Scientist: The target is an NTR domain-containing protein from oysters (Ostreidae), possibly just one domain of it.

Target sequence: MKSTFGACLSMSLVLLTLRSVSGCTCMPVTLHGSYKSSDFVLVGRVIYKDATQNYRNGNTYYDVEVLRVLKQDGIEIGTPVTRITTRSADSLCGVYLEVGQVYILNGFKGDSGLRISTCSMMSRGPVCQKMLGFVYDTLDTLQSLA

Starting minibinder, 69 residues: LKKPLKKAIAEMREGEGFEEGREFAGQIADFLKNEDPKIAALLRKMAEAKDEDEYNRALNELEEEVDRQ

A model of the two together, with the target as the first chain:
Amino acid sequence: MKSTFGACLSMSLVLLTLRSVSGCTCMPVTLHGSYKSSDFVLVGRVIYKDATQNYRNGNTYYDVEVLRVLKQDGIEIGTPVTRITTRSADSLCGVYLEVGQVYILNGFKGDSGLRISTCSMMSRGPVCQKMLGFVYDTLDTLQSLA
Amino acid sequence: LKKPLKKAIAEMREGEGFEEGREFAGQIADFLKNEDPKIAALLRKMAEAKDEDEYNRALNELEEEVDRQ
């Protein structure tokens, strides 16, 4: 209730604070833990967002151009495009992705396909090409520890 | 994580402008924040550096910590 740390009234800080406070509460995950618990890990570019089913089932769908599959544990990942499901509401750990951006996407096989959640994702922000090199090297290192 | 980090440090010293280096450091910091909070904090310091001297001092600190591990 107190806007004590909100004495800084910049819109960016307020929006970030509100999303953190009003969103899903999760235990922090390490990269190693997130990688090991995931059914899939891939890098992809978001090409389309479908929120038209939100009113019926509370889900948002993303069509993702698959750039590289880093883990595939007994599941099928569509190529060149796969559909990824997440909850629409932040309070249910839904993931926001921007169309046109590249992301590291990891998660679980759901009833109807691939599912992602903010609690299990190893990275939430888009990644640039230089960062992809670091990501690949890091995950290769973590794979050798598995 | 020593090998990927040493490669990233070399890249940040060699060919990138100060602005691109800060952005890269910030992305690595976010990526590693729960895996190695100490390394992530040093990378965040680089990402938030206001001039090249501050950036390079933080980069040296990062390299020392990575070498210690």
């Amino acid at each position: 209730m107190k806007s004590t740390f909100g004495a800084c009234l910049s819109m960016s800080l307020v929006l970030l604070t509100l999303r953190s406070v009003s969103g899903c509460t999760c235990m922090p995950v390490t990269l190693h833990g997130s990688y090991k618990s995931s059914d899939f890990v891939l890098v992809g570019r978001v090409i389309y967002k479908d929120a038209t089913q939100n009113y019926r089932n509370g889900n948002t769908y993303y069509d993702v151009e698959v750039l590289r599959v880093l883990k595939q544990d007994g599941i099928e990942i569509g190529t060149p495009v796969t559909r990824i499901t997440t909850r629409s509401a932040d309070s249910l750990c839904g993931v926001y992705l921007e169309v046109g951006q590249v992301y590291i996407l990891n998660g679980f096989k759901g009833d109807s396909g691939l599912r992602i959640s903010t609690c299990s994702m190893m990275s939430r922000g888009p990644v640039c090409q230089k960062m992809l090199g670091f990501v690949y090297d890091t995950l290769d290192t973590l794979q050798s520890l598995a | 994580l020593k090998k990927p980090l040493k490669k990233a440090i070399a890249e940040m010293r060699e060919g990138e402008g100060f602005e691109e280096g800060r952005e890269f450091a910030g992305q690595i910091a976010d990526f590693l924040k729960n895996e190695d909070p100490k390394i992530a904090a040093l990378l965040r310091k680089m990402a938030e550096a206001k001039d090249e001297d501050e950036y390079n001092r933080a980069l040296n600190e990062l390299e020392e910590e990575v070498d210690r591990q």

How does this design sit on the target?

Colleague: It uses its first two helices. Binder P4, L5, A8, F24, I28 and L32 gather around target F134, while binder F31 rests in a largely hydrophobic patch that includes target L31, M122, M131, F134 and V135. Binder K7 forms a salt bridge with target D137, and binder N34 and E35 hydrogen-bond to the target backbone at V29, L31 and H32. All structures here are computed, and every outcome comes from comparing predicted interfaces rather than from measurement.

Scientist: Call the best design at any point the template. What does the replacement E16->D do?

Colleague: Binder E16 lies in a loop and only grazes target K130. The change is predicted to be neutral, so the template stays. D16 has no stable contact, and a new salt bridge between binder E20 and target K130 brings no clear benefit.

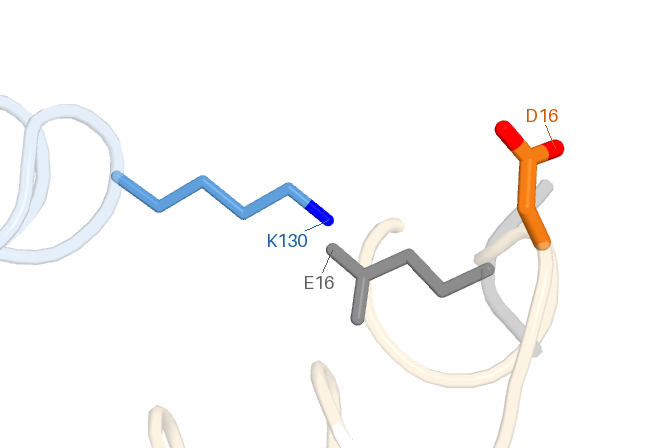
E16->D beside target K130, with the old side chain gray, the new one orange and the target blue. Dashes in these pictures mark polar contacts in a single prediction; the text counts only contacts that most of the models share.

Scientist: What about E35->Q, in helix 2?

Colleague: E35 leans on target L31 and hydrogen-bonds to the backbone of target L31 and H32. Glutamine is predicted to be advantageous and enters the template. It keeps those contacts, while binder L1 gains one with target T141. A neutral amide may be easier to shield from water here than a charged carboxylate.

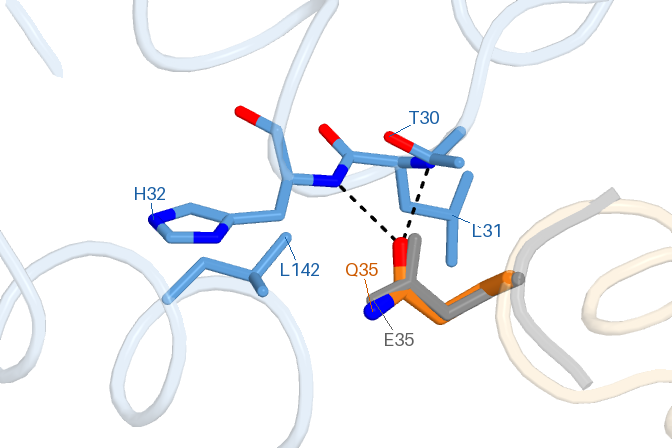
E35->Q with target T30, L31, H32 and L142.

Scientist: And next door, N34->F?

Colleague: In this template N34 just brushes target P28, V29 and T30. The variant underperforms in silico and is dropped. The ring lies against target P28, but cannot hydrogen-bond as an amide can, which may make it a poorer partner for this loop's backbone.

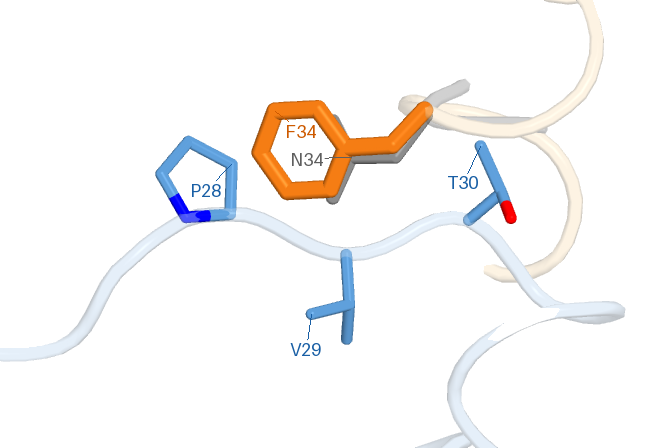
N34->F with target P28, V29 and T30.

Scientist: How does F31->Q/L32->M fare?

Colleague: Binder F31 contacts target L31, I104, S123, M131, F134, V135 and T138, and binder L32 touches target F134. The pair is predicted to be severely damaging and is discarded. No reliable pose emerges, so there are no new contacts to describe. Putting a polar amide in the hydrophobic patch is a plausible cause, but the trial does not separate the replacements.

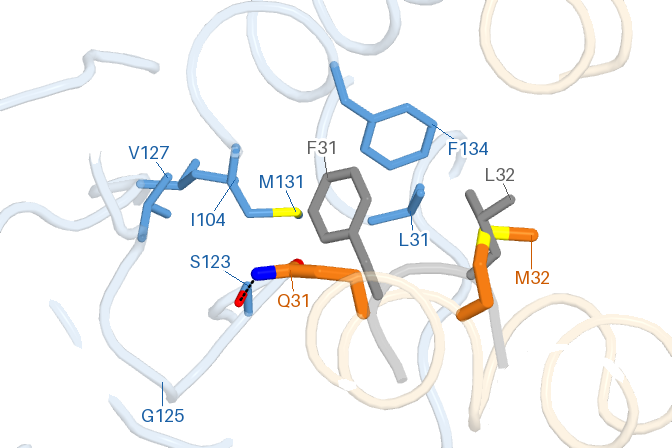
F31->Q/L32->M with target residues including L31, I104, M131 and F134.

Scientist: What happens with E23->S?

Colleague: E23, in helix 2, forms a salt bridge with target K130. Serine is predicted to be tolerated without gain, leaving the template unchanged. It only skims target C8 and L9, which suggests that this salt bridge is dispensable.

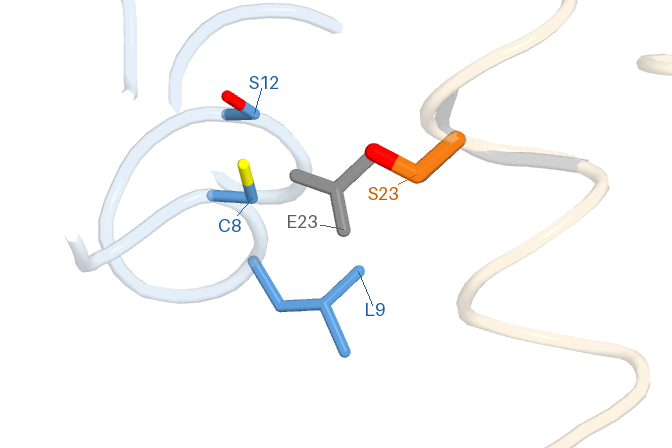
E23->S with target C8, L9 and S12, the old binder overlaid on the new pose.

Scientist: Over in helix 1, what about P4->W?

Colleague: P4 nestles against target F134 and D137. The variant is expected to be a much weaker binder, so proline stays. The prediction cannot place this binder with confidence. Tryptophan may be too bulky here, or proline's rigid backbone may matter near the start of the helix.

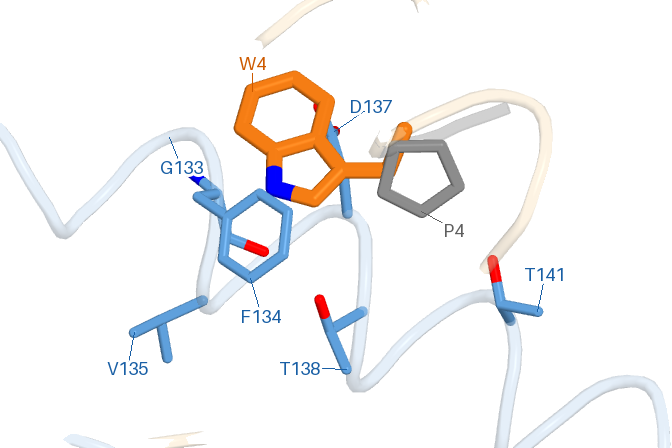
P4->W overlaid on the template's pose, with target residues including F134, D137, T138 and T141.

Scientist: And P4->F?

Colleague: This takes the same proline away from target F134 and D137. It is predicted to be strongly deleterious and is not kept. F4 touches both and reaches target T138 and T141, while binder L1 loses its hold on those threonines. The ring may displace its neighbor, and contacts gained elsewhere, such as binder Q27 with target C128, apparently do not compensate.

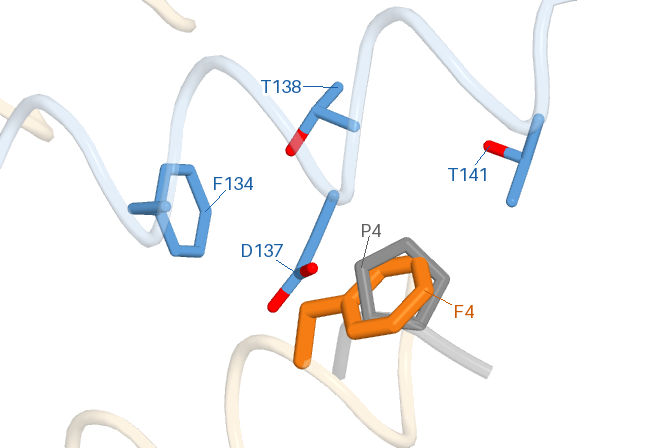
P4->F with target F134, D137, T138 and T141.

Scientist: Back in helix 2, what does K33->R do?

Colleague: K33 has no lasting contact with the target. The arginine variant outperforms the template in silico and takes its place. R33 hydrogen-bonds to the backbone of target M121 and M122 and lies against target R124, despite their like charges. Binder D30 gains a salt bridge and a backbone hydrogen bond with target R124, although binder I28 and F31 give up some packing. Arginine's broad guanidinium group probably engages backbone carbonyls that lysine misses, with D30 perhaps easing the repulsion.

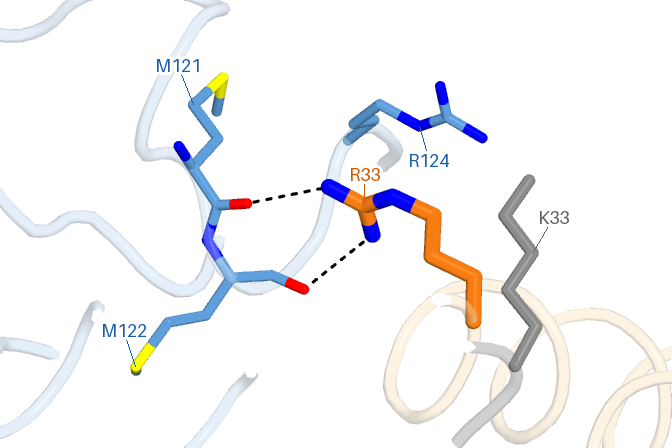
K33->R with target M121, M122 and R124.

Scientist: How about G17->S?

Colleague: This loop glycine makes no consistent target contact. The replacement is predicted to be neutral and is not carried forward. Serine finds no partner either, and the shifts elsewhere, binder E23 meeting target C8 and binder L1 leaving target T141, seem to matter little overall.

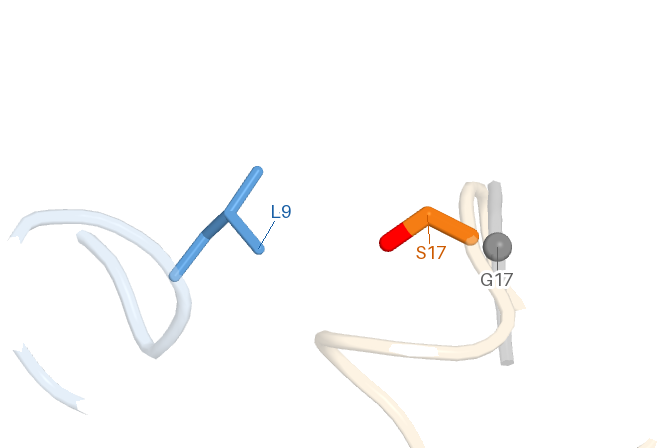
G17->S with target L9, the old binder overlaid on the new pose.

Scientist: And E64->A?

Colleague: E64 sits in helix 4 and does not engage the target. Alanine is predicted to be tolerated, with no advantage, so the template holds. It makes no contact either, and the position is probably too remote to matter.

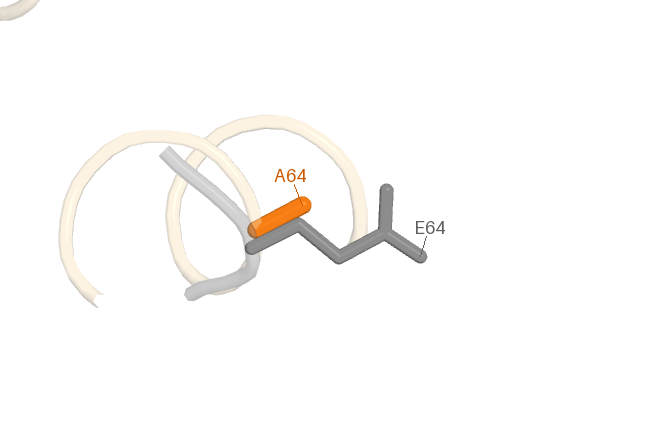
E64->A, with no target residue near enough to draw.

Scientist: What comes of E16->D/F24->L?

Colleague: E16 now has no stable contact, while F24, in helix 2, rests against target K130, M131 and F134. The combination is predicted to be beneficial, and both replacements join the template. D16 remains unengaged. L24 keeps target K130 and M131 but trades F134 for C8. Binder E20 and E23 also meet target C8, with E23 reaching target L9.

Since E16->D alone is neutral in the starting design, leucine is the likelier contributor, though it is never tested alone. Its smaller hydrophobic side chain may let that target loop settle against the helix.

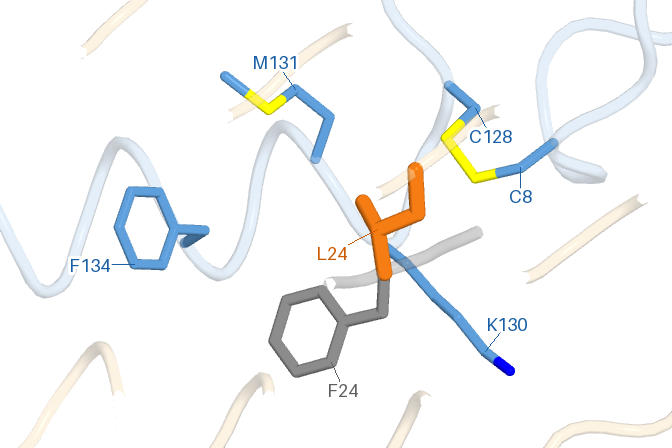
F24->L with target C8, C128, K130, M131 and F134.

Scientist: What about D30->N/N34->D?

Colleague: Binder D30 holds target R124 through packing, a salt bridge and a backbone hydrogen bond. Binder N34 touches target V29 and hydrogen-bonds to its backbone. This variant underperforms badly in silico and is set aside. N30 merely grazes target M122, D34 only skims target V29 and T30, and binder E20 loses its salt bridge to target K130. Net charge is unchanged, so the placement of acid and amide seems to matter, though neither replacement can be blamed alone.

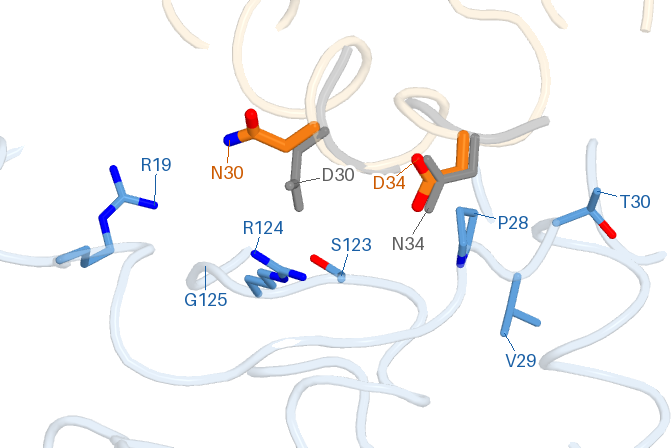
D30->N/N34->D with target residues including V29, T30, S123 and R124.

Scientist: At the binder's N terminus, what does L1->E do?

Colleague: L1 lies against target T138 and T141. The effect is predicted to be neutral, and the template keeps leucine. E1 finds no steady partner, and binder L32 slips off target F134, so those contacts appear to contribute little.

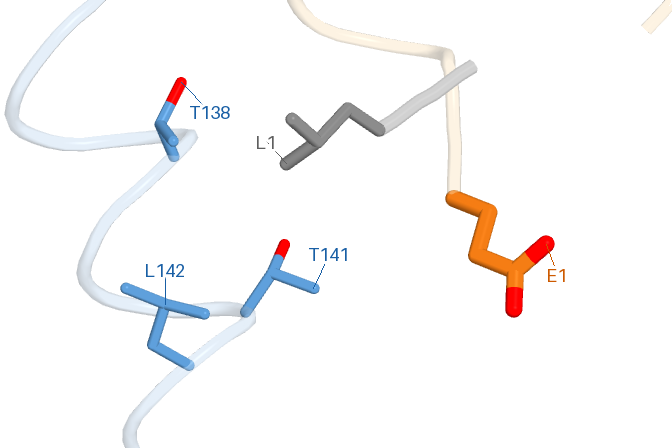
L1->E with target T138, T141 and L142.

Scientist: And D30->A?

Colleague: That removes the aspartate paired with the side chain and backbone of target R124. A weaker binder is expected, so D30 stays. Alanine just brushes target M122, and contacts of binder E23 with target L9 and binder L24 with target C8 disappear. With N34 intact, this trial suggests that the carboxylate matters in its own right.

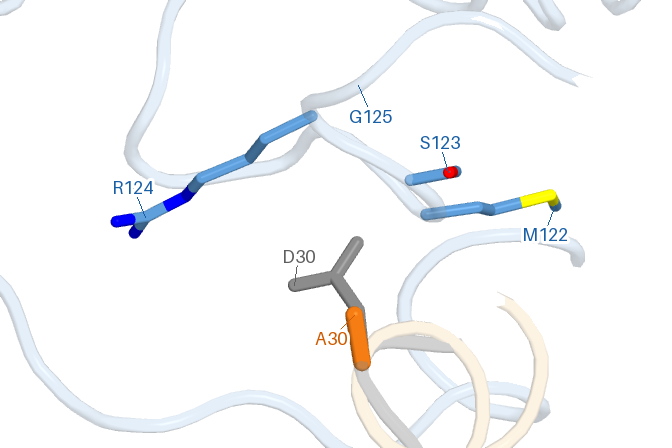
D30->A with target M122, S123, R124 and G125.

Scientist: How does P4->N compare with the template?

Colleague: P4 still sits against target F134 and D137. Asparagine is predicted to be damaging and is not adopted. It retains both contacts and adds hydrogen bonds to target T141 and the backbone of target D137, so the contacts do not explain the result.

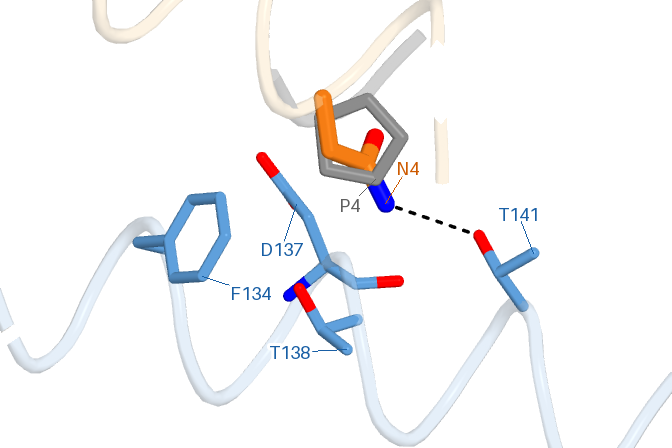
P4->N with target F134, D137, T138 and T141.

Scientist: And P4->M?

Colleague: Here a flexible hydrophobic chain replaces the proline beside target F134 and D137. It underperforms in silico, and the template stands. M4 touches the same residues, but binder L1 leaves target T138, and binder E20 and E23 leave target C8. Aromatic, polar and aliphatic replacements all fall short, so proline's compact, rigid shape is probably what suits this position.

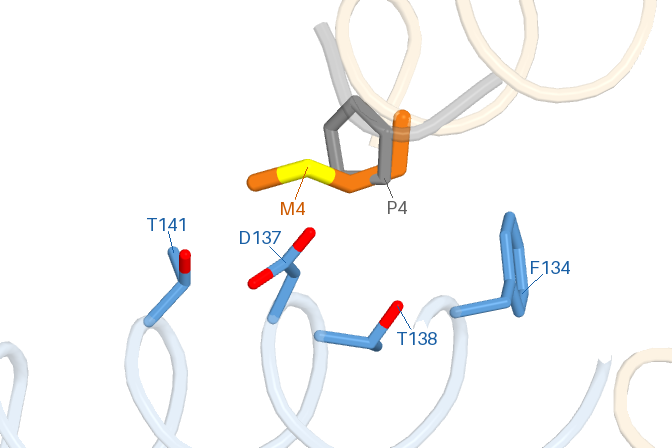
P4->M with target F134, D137, T138 and T141.

Scientist: What happens with R33->N?

Colleague: R33 hydrogen-bonds to the backbone of target M121 and M122 and flanks target R124. The replacement is predicted to be highly deleterious, so arginine remains. N33 has no stable contact, binder D30 loses its hydrogen bond to the backbone of target R124, and some packing against target C8 and L9 goes too. Asparagine is probably too short. Given the comparison with lysine, both reach and the guanidinium group seem to count.

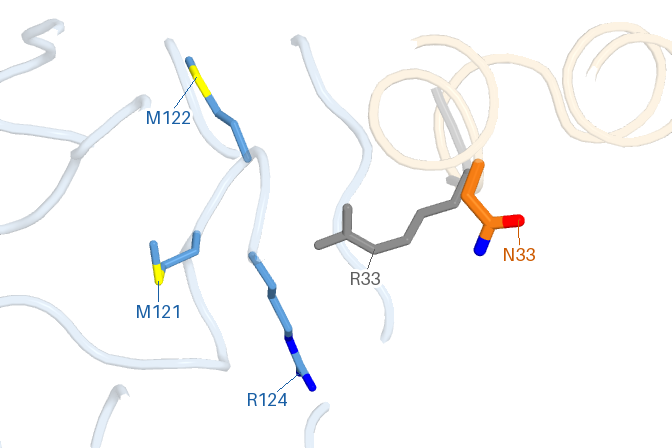
R33->N with target M121, M122 and R124.

Scientist: And F31->I/L32->F?

Colleague: Binder F31 spans target L31, M122, M131, F134, V135 and T138, while binder L32 meets target F134. The variant is expected to be a far weaker binder and is rejected. I31 reaches only target L31, and F32 touches target L31 and F134. A ring one step along the helix points in a different direction and apparently cannot cover the same patch, although the effects of the two replacements are not separated.

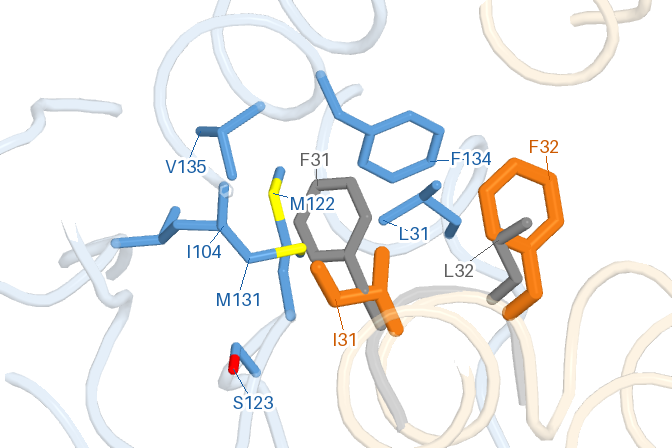
F31->I/L32->F with target residues including L31, M122, M131, F134 and V135.

Scientist: Which design comes out best overall?

Colleague: The template carrying E16->D/F24->L/K33->R/E35->Q. It is expected to be a much stronger binder than the starting design, and its interface is predicted with confidence.

Final sequence: LKKPLKKAIAEMREGDGFEEGRELAGQIADFLRNQDPKIAALLRKMAEAKDEDEYNRALNELEEEVDRQ

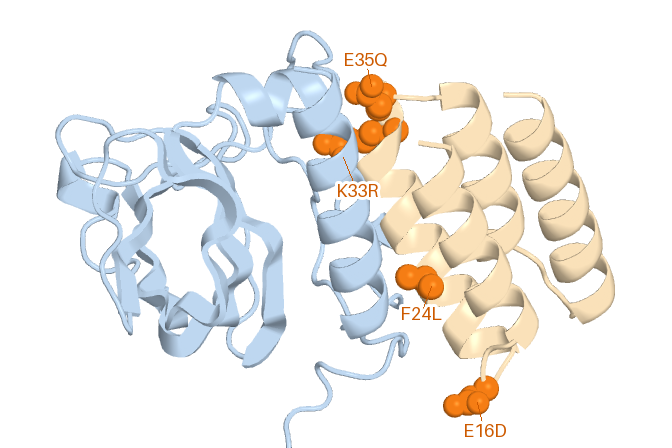
The final complex, with the target pale blue, the binder pale orange and side chains that differ from the start as orange spheres.

Scientist: So what does this target want from a binder?

Colleague: The predictions favor a hydrophobic center with well-placed polar groups around it. On the binder, that means phenylalanine at 31 for the patch around target M131, F134 and V135, and proline at 4 against target F134 and D137. Leucine probably suits 24, near target C8. Binder L5, A8 and I28 also line the center, and K7 and Q27 add polar contacts, but none of these is varied.

Around that center, the predictions favor binder side chains that engage the target's backbone: arginine at 33 for target M121 and M122, aspartate at 30 for target R124, whose charge it also complements, asparagine at 34 for target V29, and glutamine at 35 for target L31 and H32. Binder positions 1, 16, 17, 23 and 64 tolerate the replacements tried.

They disfavor replacing binder P4, especially with an aromatic residue, shortening R33, removing the acid at 30, putting a ring at 34, or reworking 31 and 32 in a way that sacrifices F31. Added contacts alone, as position 4 shows, do not ensure a better predicted binder.